Mutating a nanobody against a fish interleukin family protein

The target, an interleukin family protein from Clupeocephala (possibly a single domain of it): MFTTNLILGSLLLLVHCRSAVSRKVDCTERCCLFVENVPGKLKNLRVLFQDIKGYYEDNDDLESVLLDDGVFQNFKSRYGCHAVNDVLRFYRDTVLPAAMNDTLKNEQFKLSIDSIGQTFKTLMRDILACRNYFSCVEPFDIKNIVKSYNGMESKGMFKAMGELDVLFNYIEEYLASKRRRH

The starting nanobody, numbered sequentially rather than by an antibody scheme: QVKLEESGGGSVQAGGSLRLSCAASGHISSTYSMGWFRQVPGKEREGVARIRSDDGSTWYADSVRDRFTISQDNAKNTVYLQMNSLKLEDTAIYYCTLKQPTPTNKYAKVRVWGQGTQVTVSS

Structure prediction before any mutation:
């Protein structure tokens, strides 16, 4: 009869799941708190992006993807926190200023873009302060993303802004992989 | 692969109406958006209208708002663009487009284009 082996296999799974779930993270350390609070920050970013999302997505006619599978794999690699930080810096220093310049007459868009930029500054500061927590040692080269963006000329800004929800999802998946389970 | 087939283009006098259709076939995600861009030769392509498959939400360019209506038949993966009160400046090639997630990256989205259909508005 296989019932004993099935029960033992099920108990092993239950014990493994309980061990992973029953230990709550005591998260008083700065970098642990940062990682646990990221979902709230990303939720706020998604609310801000919802205000402007239609304009950028519906004016982007390019077939190519800026934040492609390669960028996603770099976020999940040993380049992780440097890749996240460098992409955030690229947005803060190039994409968001270009979008701000495009929307000078729309006060609601300007407020949303500015708030996104301020949140990016905060995320970048926290990621760098926590690089040891992330075990982040390998430098990342942003060059290919910048080259792709520049090759899109005036449409690049629309593409990059329209991909903000992709960026938020990439960041969330990376930082979720860094949560402590204890 | 996704294939888009447009139909319904043609010539009409100013003030008239046309209805464009676009049917998508091939691998279609459960969530996608479809819509229309248009292009006058020598100018950049501009967005016209878009509808999302999941919640039916729409967007329209300011130049066509209140004159054009986008709608969908999700059972057929087909969208329609009802174009009323057509003006000379609506003359263009109208391209159907679809945007959906890829199978290998649930976040990244790709865009596919139809071949285009000519709309000509004469006085």
């Amino acid at each position: 009869m296989f019932t004993t082996n099935l029960i033992l296999g099920s108990l092993l799974l239950l014990v493994h799941c309980r061990s992973a779930v029953s230990r709550k993270v005591d998260c008083t350390e700065r970098c642990c708190l940062f990682v646990e609070n990221v979902p709230g920050k990303l939720k706020n970013l998604r609310v801000l992006f919802q205000d402007i999302k239609g304009y950028y997505e519906d004016n982007d006619d390019l077939e190519s993807v800026l934040l492609d599978d390669g960028v996603f794999q770099n976020f999940k690699s040993r380049y992780g926190c440097h890749a996240v930080n460098d992409v955030l810096r690229f947005y803060r220093d190039t994409v968001l200023p270009a979008a701000m310049n495009d929307t000078l007459k729309n006060e609601q868009f300007k407020l949303s873009i500015d708030s996104i930029g301020q949140t990016f500054k905060t995320l970048m500061r926290d990621i760098l302060a926590c690089r040891n927590y992330f075990s982040c040692v390998e430098p990342f080269d942003i060059k290919n993303i910048v080259k792709s963006y520049n090759g899109m000329e005036s449409k690049g800004m629309f593409k990059a802004m329209g991909e903000l929800d992709v960026l938020f999802n990439y960041i969330e998946e990376y930082l979720a992989s860094k949560r402590r389970r204890h | 692969q996704v294939k888009l087939e447009e139909s319904g283009g043609g010539s009409v006098q100013a003030g008239g109406s046309l209805r464009l259709s676009c049917a998508a076939s091939g691998h279609i995600s459960s969530t996608y958006s479809m819509g229309w861009f248009r292009q006058v030769p020598g100018k950049e392509r501009e967005g016209v209208a878009r509808i999302r498959s999941d919640d039916g939400s729409t967007w329209y360019a300011d130049s066509v708002r209140d004159r054009f209506t986008i709608s969908q038949d999700n059972a057929k993966n087909t969208v329609y663009l009802q174009m009323n009160s057509l003006k000379l400046e609506d003359t263009a090639i109208y391209y159907c487009t679809l945007k959906q997630p890829t199978p290998t990256n649930k976040y990244a989205k790709v865009r596919v284009w139809g071949q285009g259909t000519q709309v000509t508005v004469s006085s």

All structures and outcomes here were computed, and none was tested in the laboratory.

1. The first variant combined three nanobody mutations: R to E at position 52, K to L at position 99 and N to T at position 105. It scored far below the starting design. N105, in CDR3, had hydrogen-bonded to the target's D69 and Y170 and rested against F72. R52, in CDR2, had sat near the like-charged target K53, and K99 had only grazed target E57. The variant could not be placed reliably on the target, and the loss could not be assigned to any one mutation.

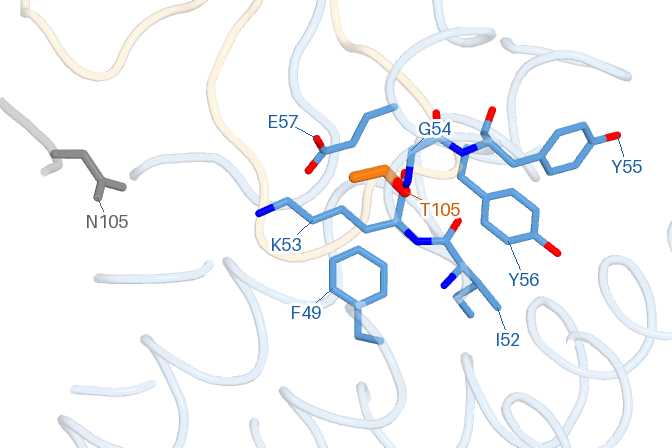
N to T at position 105, overlaid on the earlier design's pose near target K53, G54 and E57, with the old side chain gray, the new one orange and target residues blue. Dashes in these pictures mark polar contacts in a single prediction; some don't hold up in repeat predictions, and the text doesn't count them.

2. Changing Y to R at position 107, in CDR3, caused a large predicted loss. The tyrosine had lain against the target's F72, N169, Y170 and E173 and hydrogen-bonded to E173. Arginine might in principle have paired with that glutamate, but no dependable pose emerged. A flexible, charged chain was probably a poor substitute for a ring beside the target's aromatic residues.

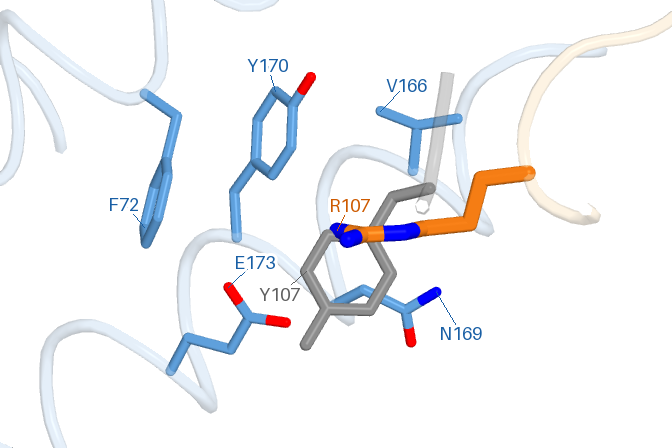
Y to R at position 107, with target F72, N169, Y170 and E173.

3. With Y to V at position 107, predicted binding was weaker, and the pose was again uncertain. Valine is hydrophobic but short, and probably could not span the target surface from F72 to E173. The starting design remained the best design so far.

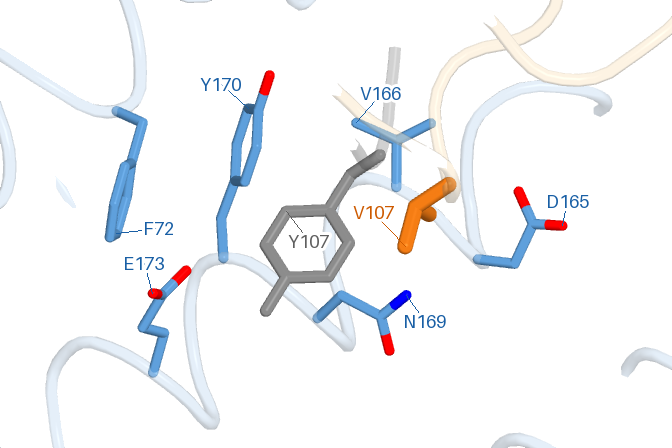
Y to V at position 107, with target F72, V166, N169, Y170 and E173.

4. Q to I at position 100, in CDR3, was predicted to improve binding, and this variant became the best design so far. Neither side chain made a consistent contact with the target, although the nanobody's K109 gained a salt bridge to target D165. Isoleucine may have acted indirectly by influencing the shape of the loop.

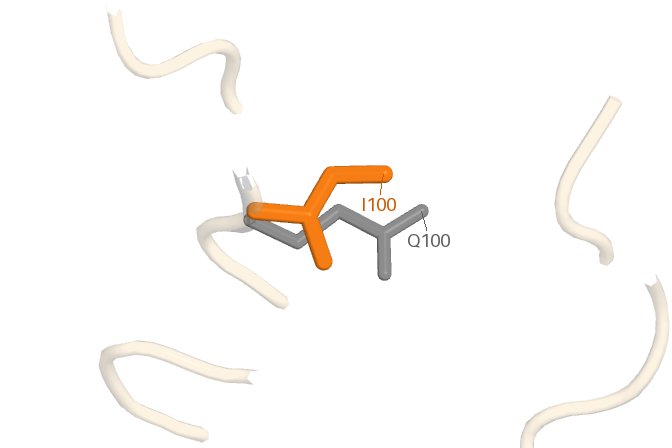
Q to I at position 100, with no target residue close enough to be drawn.

5. The variant with V to P at position 110 scored far below the best design so far. This CDR3 valine had only brushed the target's E63 and V65, so its contacts hardly explained the result, and the variant had no reliable pose to inspect. Proline restricts the backbone and lacks an amide hydrogen, so it may have distorted the loop.

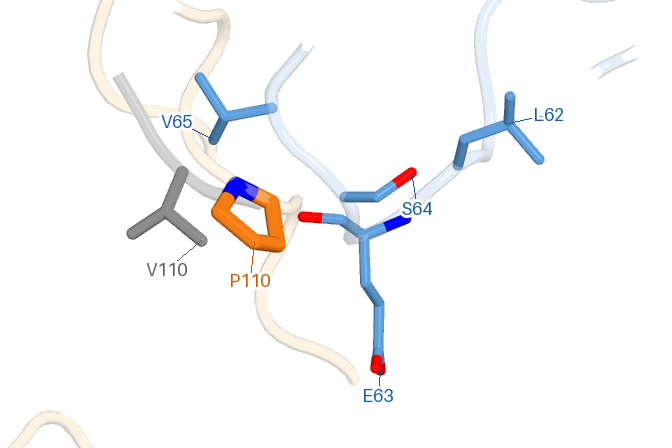
V to P at position 110, overlaid on the earlier design's pose beside target L62, E63, S64 and V65.

6. Three mutations came together: Y to H at position 32, R to K at position 50 and V to E at position 110. Predicted binding was much weaker. In CDR2, R50 had formed a salt bridge with target D58, whereas K50 paired with target E57. Position 32, in CDR1, had no stable contact either way, and E110 only skimmed target V65. The nanobody also lost salt bridges from R45 to target D61 and from R52 to target E57. Both the shifted pairing and the extra negative charge near an acidic surface were plausible causes.

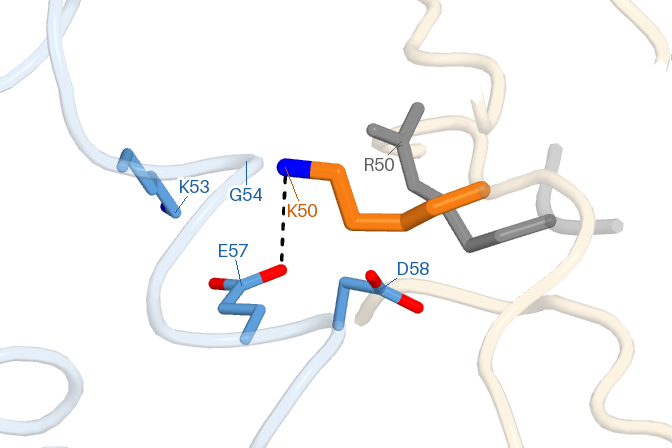
R to K at position 50, with target K53, G54, E57 and D58.

7. K to R at position 109, in CDR3, gave a predicted gain and was carried forward. Lysine had formed a salt bridge with target D165. Arginine kept it, added one to target E57 and hydrogen-bonded to the backbone of target G162. Its broad guanidinium group can engage several partners at once, which probably outweighed the loss of a hydrogen bond from the nanobody's R111 to the backbone of E57.

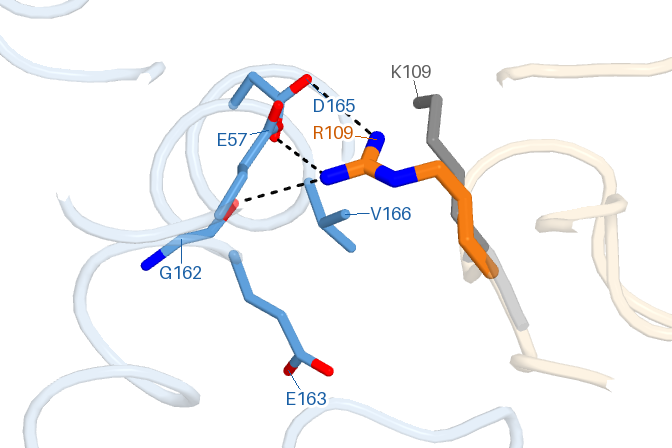
K to R at position 109, with target E57, G162 and D165.

8. R to I at position 50 was predicted to impair binding severely. The salt bridge to target D58 disappeared, leaving isoleucine only in glancing contact with E57 and D58. The nanobody's F37, G47 and W59 picked up contacts, while its Y32 and N105 lost packing. Those gains apparently could not make up for removing a charged partner from the target's acidic helix.

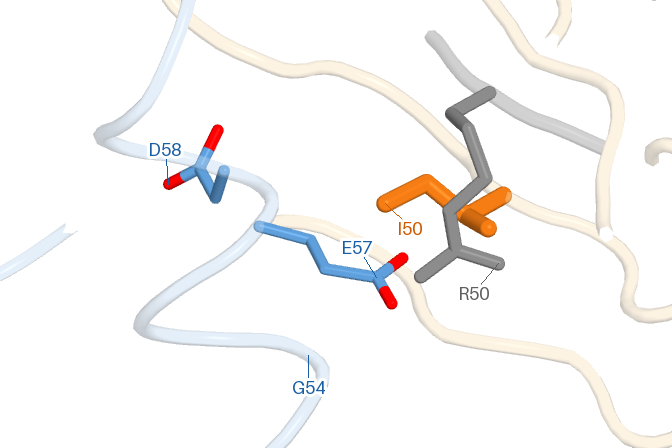
R to I at position 50, with target G54, E57 and D58.

9. After R to Y at position 52, predicted binding was essentially unchanged, and the mutation was not kept. Arginine had formed a salt bridge with target E57 but also lay against the positive target K53. Tyrosine packed against both and hydrogen-bonded to E57, while the salt bridge to E57 passed from the nanobody's R109 to its R50. Relief of charge repulsion may have balanced what was given up.

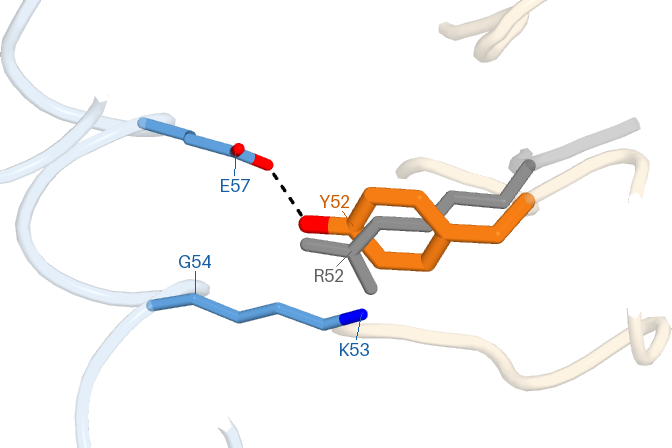
R to Y at position 52, with target K53, G54 and E57.

10. A variant carrying Y to R at position 32, R to F at position 52 and V to I at position 110 scored below the best design so far. Y32, which by then hydrogen-bonded to target E57, gave way to an arginine with salt bridges to target E57 and D165. F52 lay against target K53, G54 and E57 but had no polar group for E57, and I110 leaned on target E63. The nanobody's N105 lost its packing against target Y170. The new contacts looked reasonable and did not clearly explain the predicted loss.

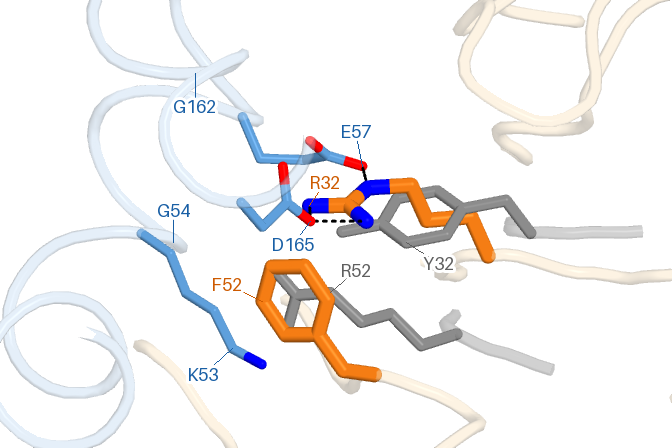
R to F at position 52 and Y to R at position 32, with target K53, G54, E57 and D165.

11. CDR3 received T to I at position 102, T to G at position 104 and V to R at position 110. Predicted binding was stronger, and all three were carried forward. T102 had made no lasting contact, whereas I102 packed against target D68 and D69. Positions 104 and 110 stayed at the fringe, near target D69 and near target E63 and V65, respectively. The nanobody's N105 gained a hydrogen bond to target D69 but lost packing against Y170, and its K106 gained a salt bridge to target E173. Added packing, backbone freedom or positive charge could each have helped, but no variant separated them.

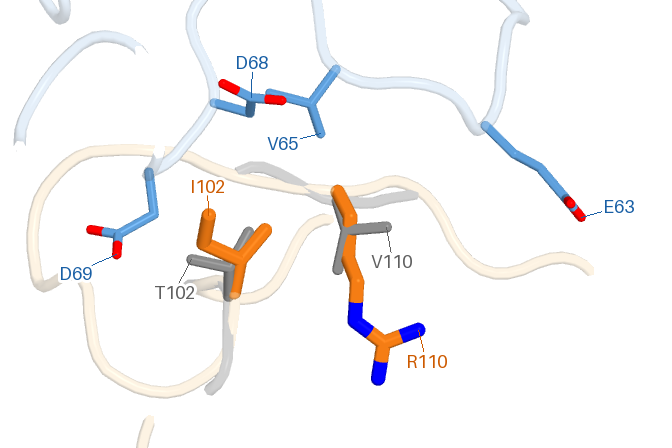
T to I at position 102 and V to R at position 110, with target E63, V65, D68 and D69.

12. With Y to W at position 107, the variant scored about level with the best design so far, so tyrosine stayed. Tryptophan covered the same target residues, F72, N169, Y170 and E173, but made no hydrogen bond to E173. The nanobody's K106 lost its salt bridge, and its N105 regained packing against target Y170. Together with the arginine and valine variants, this suggested that the aromatic ring mattered more than the hydroxyl.

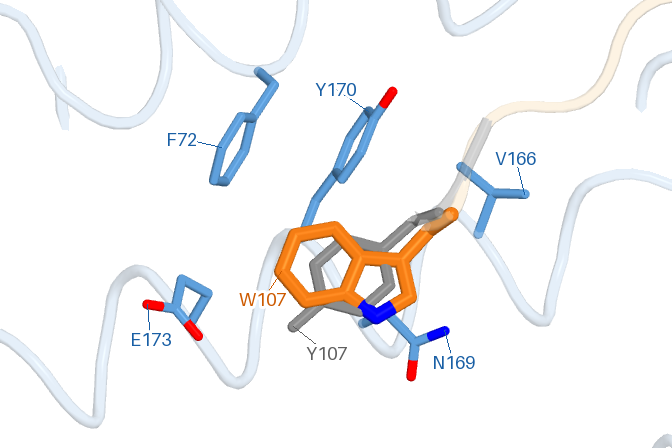
Y to W at position 107, with target F72, N169, Y170 and E173.

13. Combining W to K at position 59, I to K at position 102 and N to F at position 105 brought a large predicted loss. In CDR2, K59 replaced tryptophan's packing against target D58 with a salt bridge. K102 gave up the contact with target D68 and D69 and merely grazed V65. F105 rested on those aspartates but could not reproduce asparagine's hydrogen bonds to target D69 and Y170. The nanobody's Y32 and R45 also lost interactions, so the damage was widespread and had no single clear source.

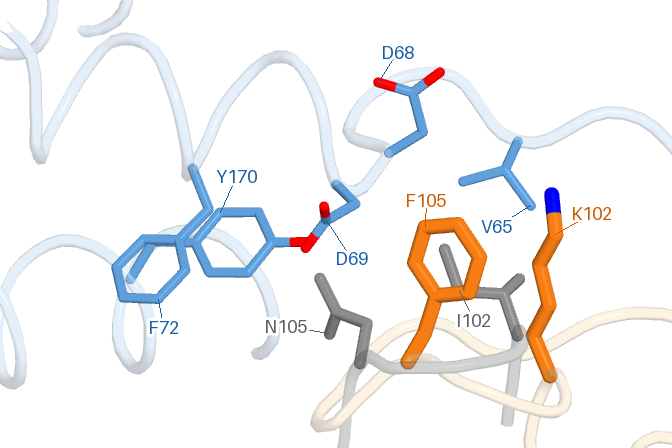
N to F at position 105 and I to K at position 102, with target V65, D68, D69 and Y170.

14. The mutations R to Q at position 52, R to H at position 109 and R to H at position 111 left predicted binding far weaker. Q52 lost the salt bridge to target E57, and H109 lost those to target E57 and D165. H111 kept a hydrogen bond to the backbone of target D60, but packed against D60 instead of D61. Glutamine is neutral and histidine mostly so, and removing so much positive charge probably suited this acidic surface poorly.

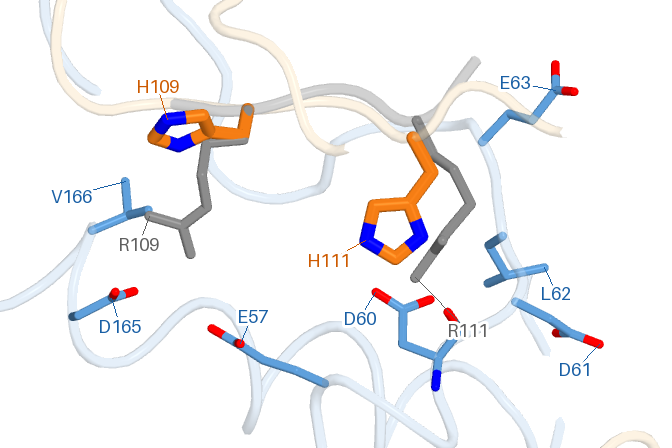
R to H at positions 111 and 109, with target E57, D60, D61 and D165.

15. Together, R to K at position 50, R to K at position 109 and R to Y at position 110 were predicted to impair binding greatly. K50 formed salt bridges with target E57 and D58, K109 held target D165 but not E57, and Y110 remained as peripheral as arginine had been. The nanobody's R45 and R52 lost salt bridges, and its I102 lost contact with target D68. Reversing the earlier gain at position 109 probably contributed, though the other mutations may have too.

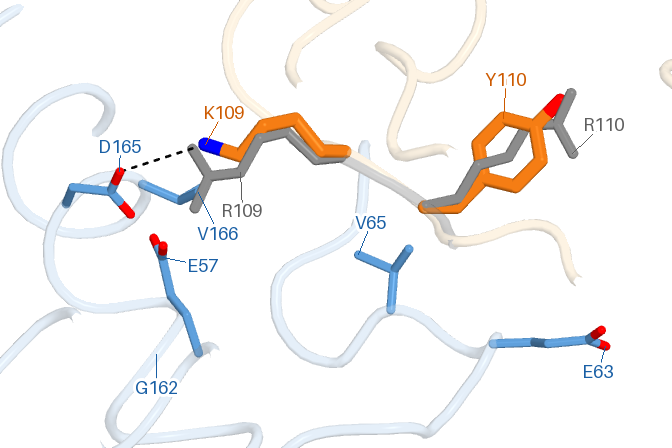
R to K at position 109 and R to Y at position 110, with target E57, E63, V65 and D165.

16. On its own, N to S at position 105 scored far below the best design so far. Asparagine had hydrogen-bonded to target D69 and Y170, whereas serine made only a faint contact with D69. The nearby nanobody residue I102 also lost its packing against target D68 and D69. Serine is polar but was apparently too short, and the asparagine amide may have held this whole stretch of CDR3 in place.

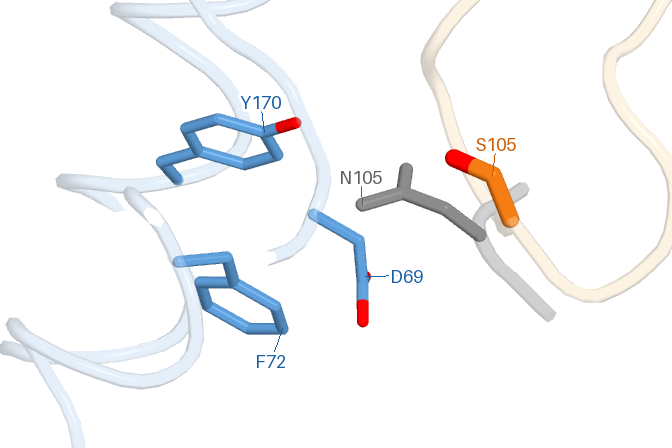
N to S at position 105, with target D69, F72 and Y170.

17. R to L at position 109 produced a predicted loss, and the mutation was not kept. The salt bridges to target E57 and D165 vanished, and leucine just brushed target V65. As with lysine and histidine, the result was consistent with a site that preferred a positive group able to reach both acids.

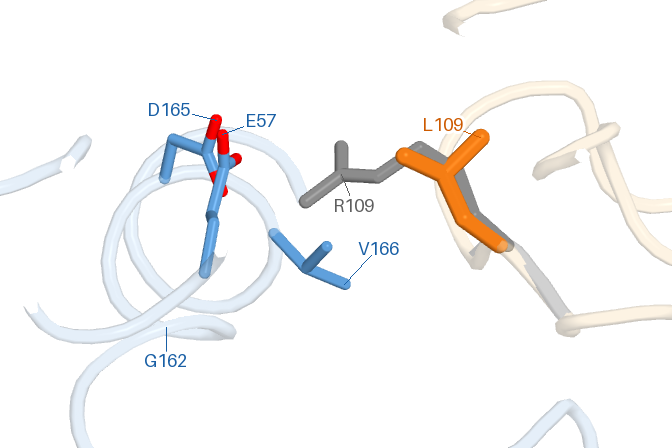
R to L at position 109, with target E57, G162, D165 and V166.

The best design overall was variant 11, which scored far above the start and had a confidently predicted interface. It carried Q to I at position 100, T to I at position 102, T to G at position 104, K to R at position 109 and V to R at position 110.

Its sequence: QVKLEESGGGSVQAGGSLRLSCAASGHISSTYSMGWFRQVPGKEREGVARIRSDDGSTWYADSVRDRFTISQDNAKNTVYLQMNSLKLEDTAIYYCTLKIPIPGNKYARRRVWGQGTQVTVSS

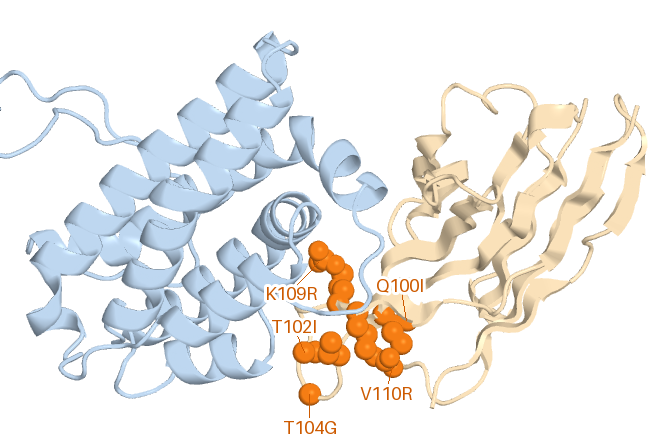
The whole final complex, with the target pale blue, the nanobody pale orange and the side chains that differ from the start shown as orange spheres.

Against this largely acidic site, the predictions favored well-placed arginines in the nanobody: R50 facing target D58, and R109 spanning target E57 and D165. They also favored an aromatic ring, tyrosine or tryptophan, at position 107 against target F72, N169, Y170 and E173, and asparagine at position 105 for hydrogen bonds to target D69 and Y170. Isoleucine at position 100 helped without a steady contact, while I102, G104 and R110 were supported only as a group. Position 52 accepted arginine or tyrosine, both able to bond with target E57. The nanobody's framework residues F37, R45 and W113 met the target loop around D61 but were never mutated.

The predictions argued against hydrophobic replacements for R50 or R109, a shorter residue at position 105, non-aromatic residues at position 107 and proline at position 110. Positive charge alone was not enough for this target: it was favored where it could reach an acidic partner without displacing the ring or the amide in CDR3.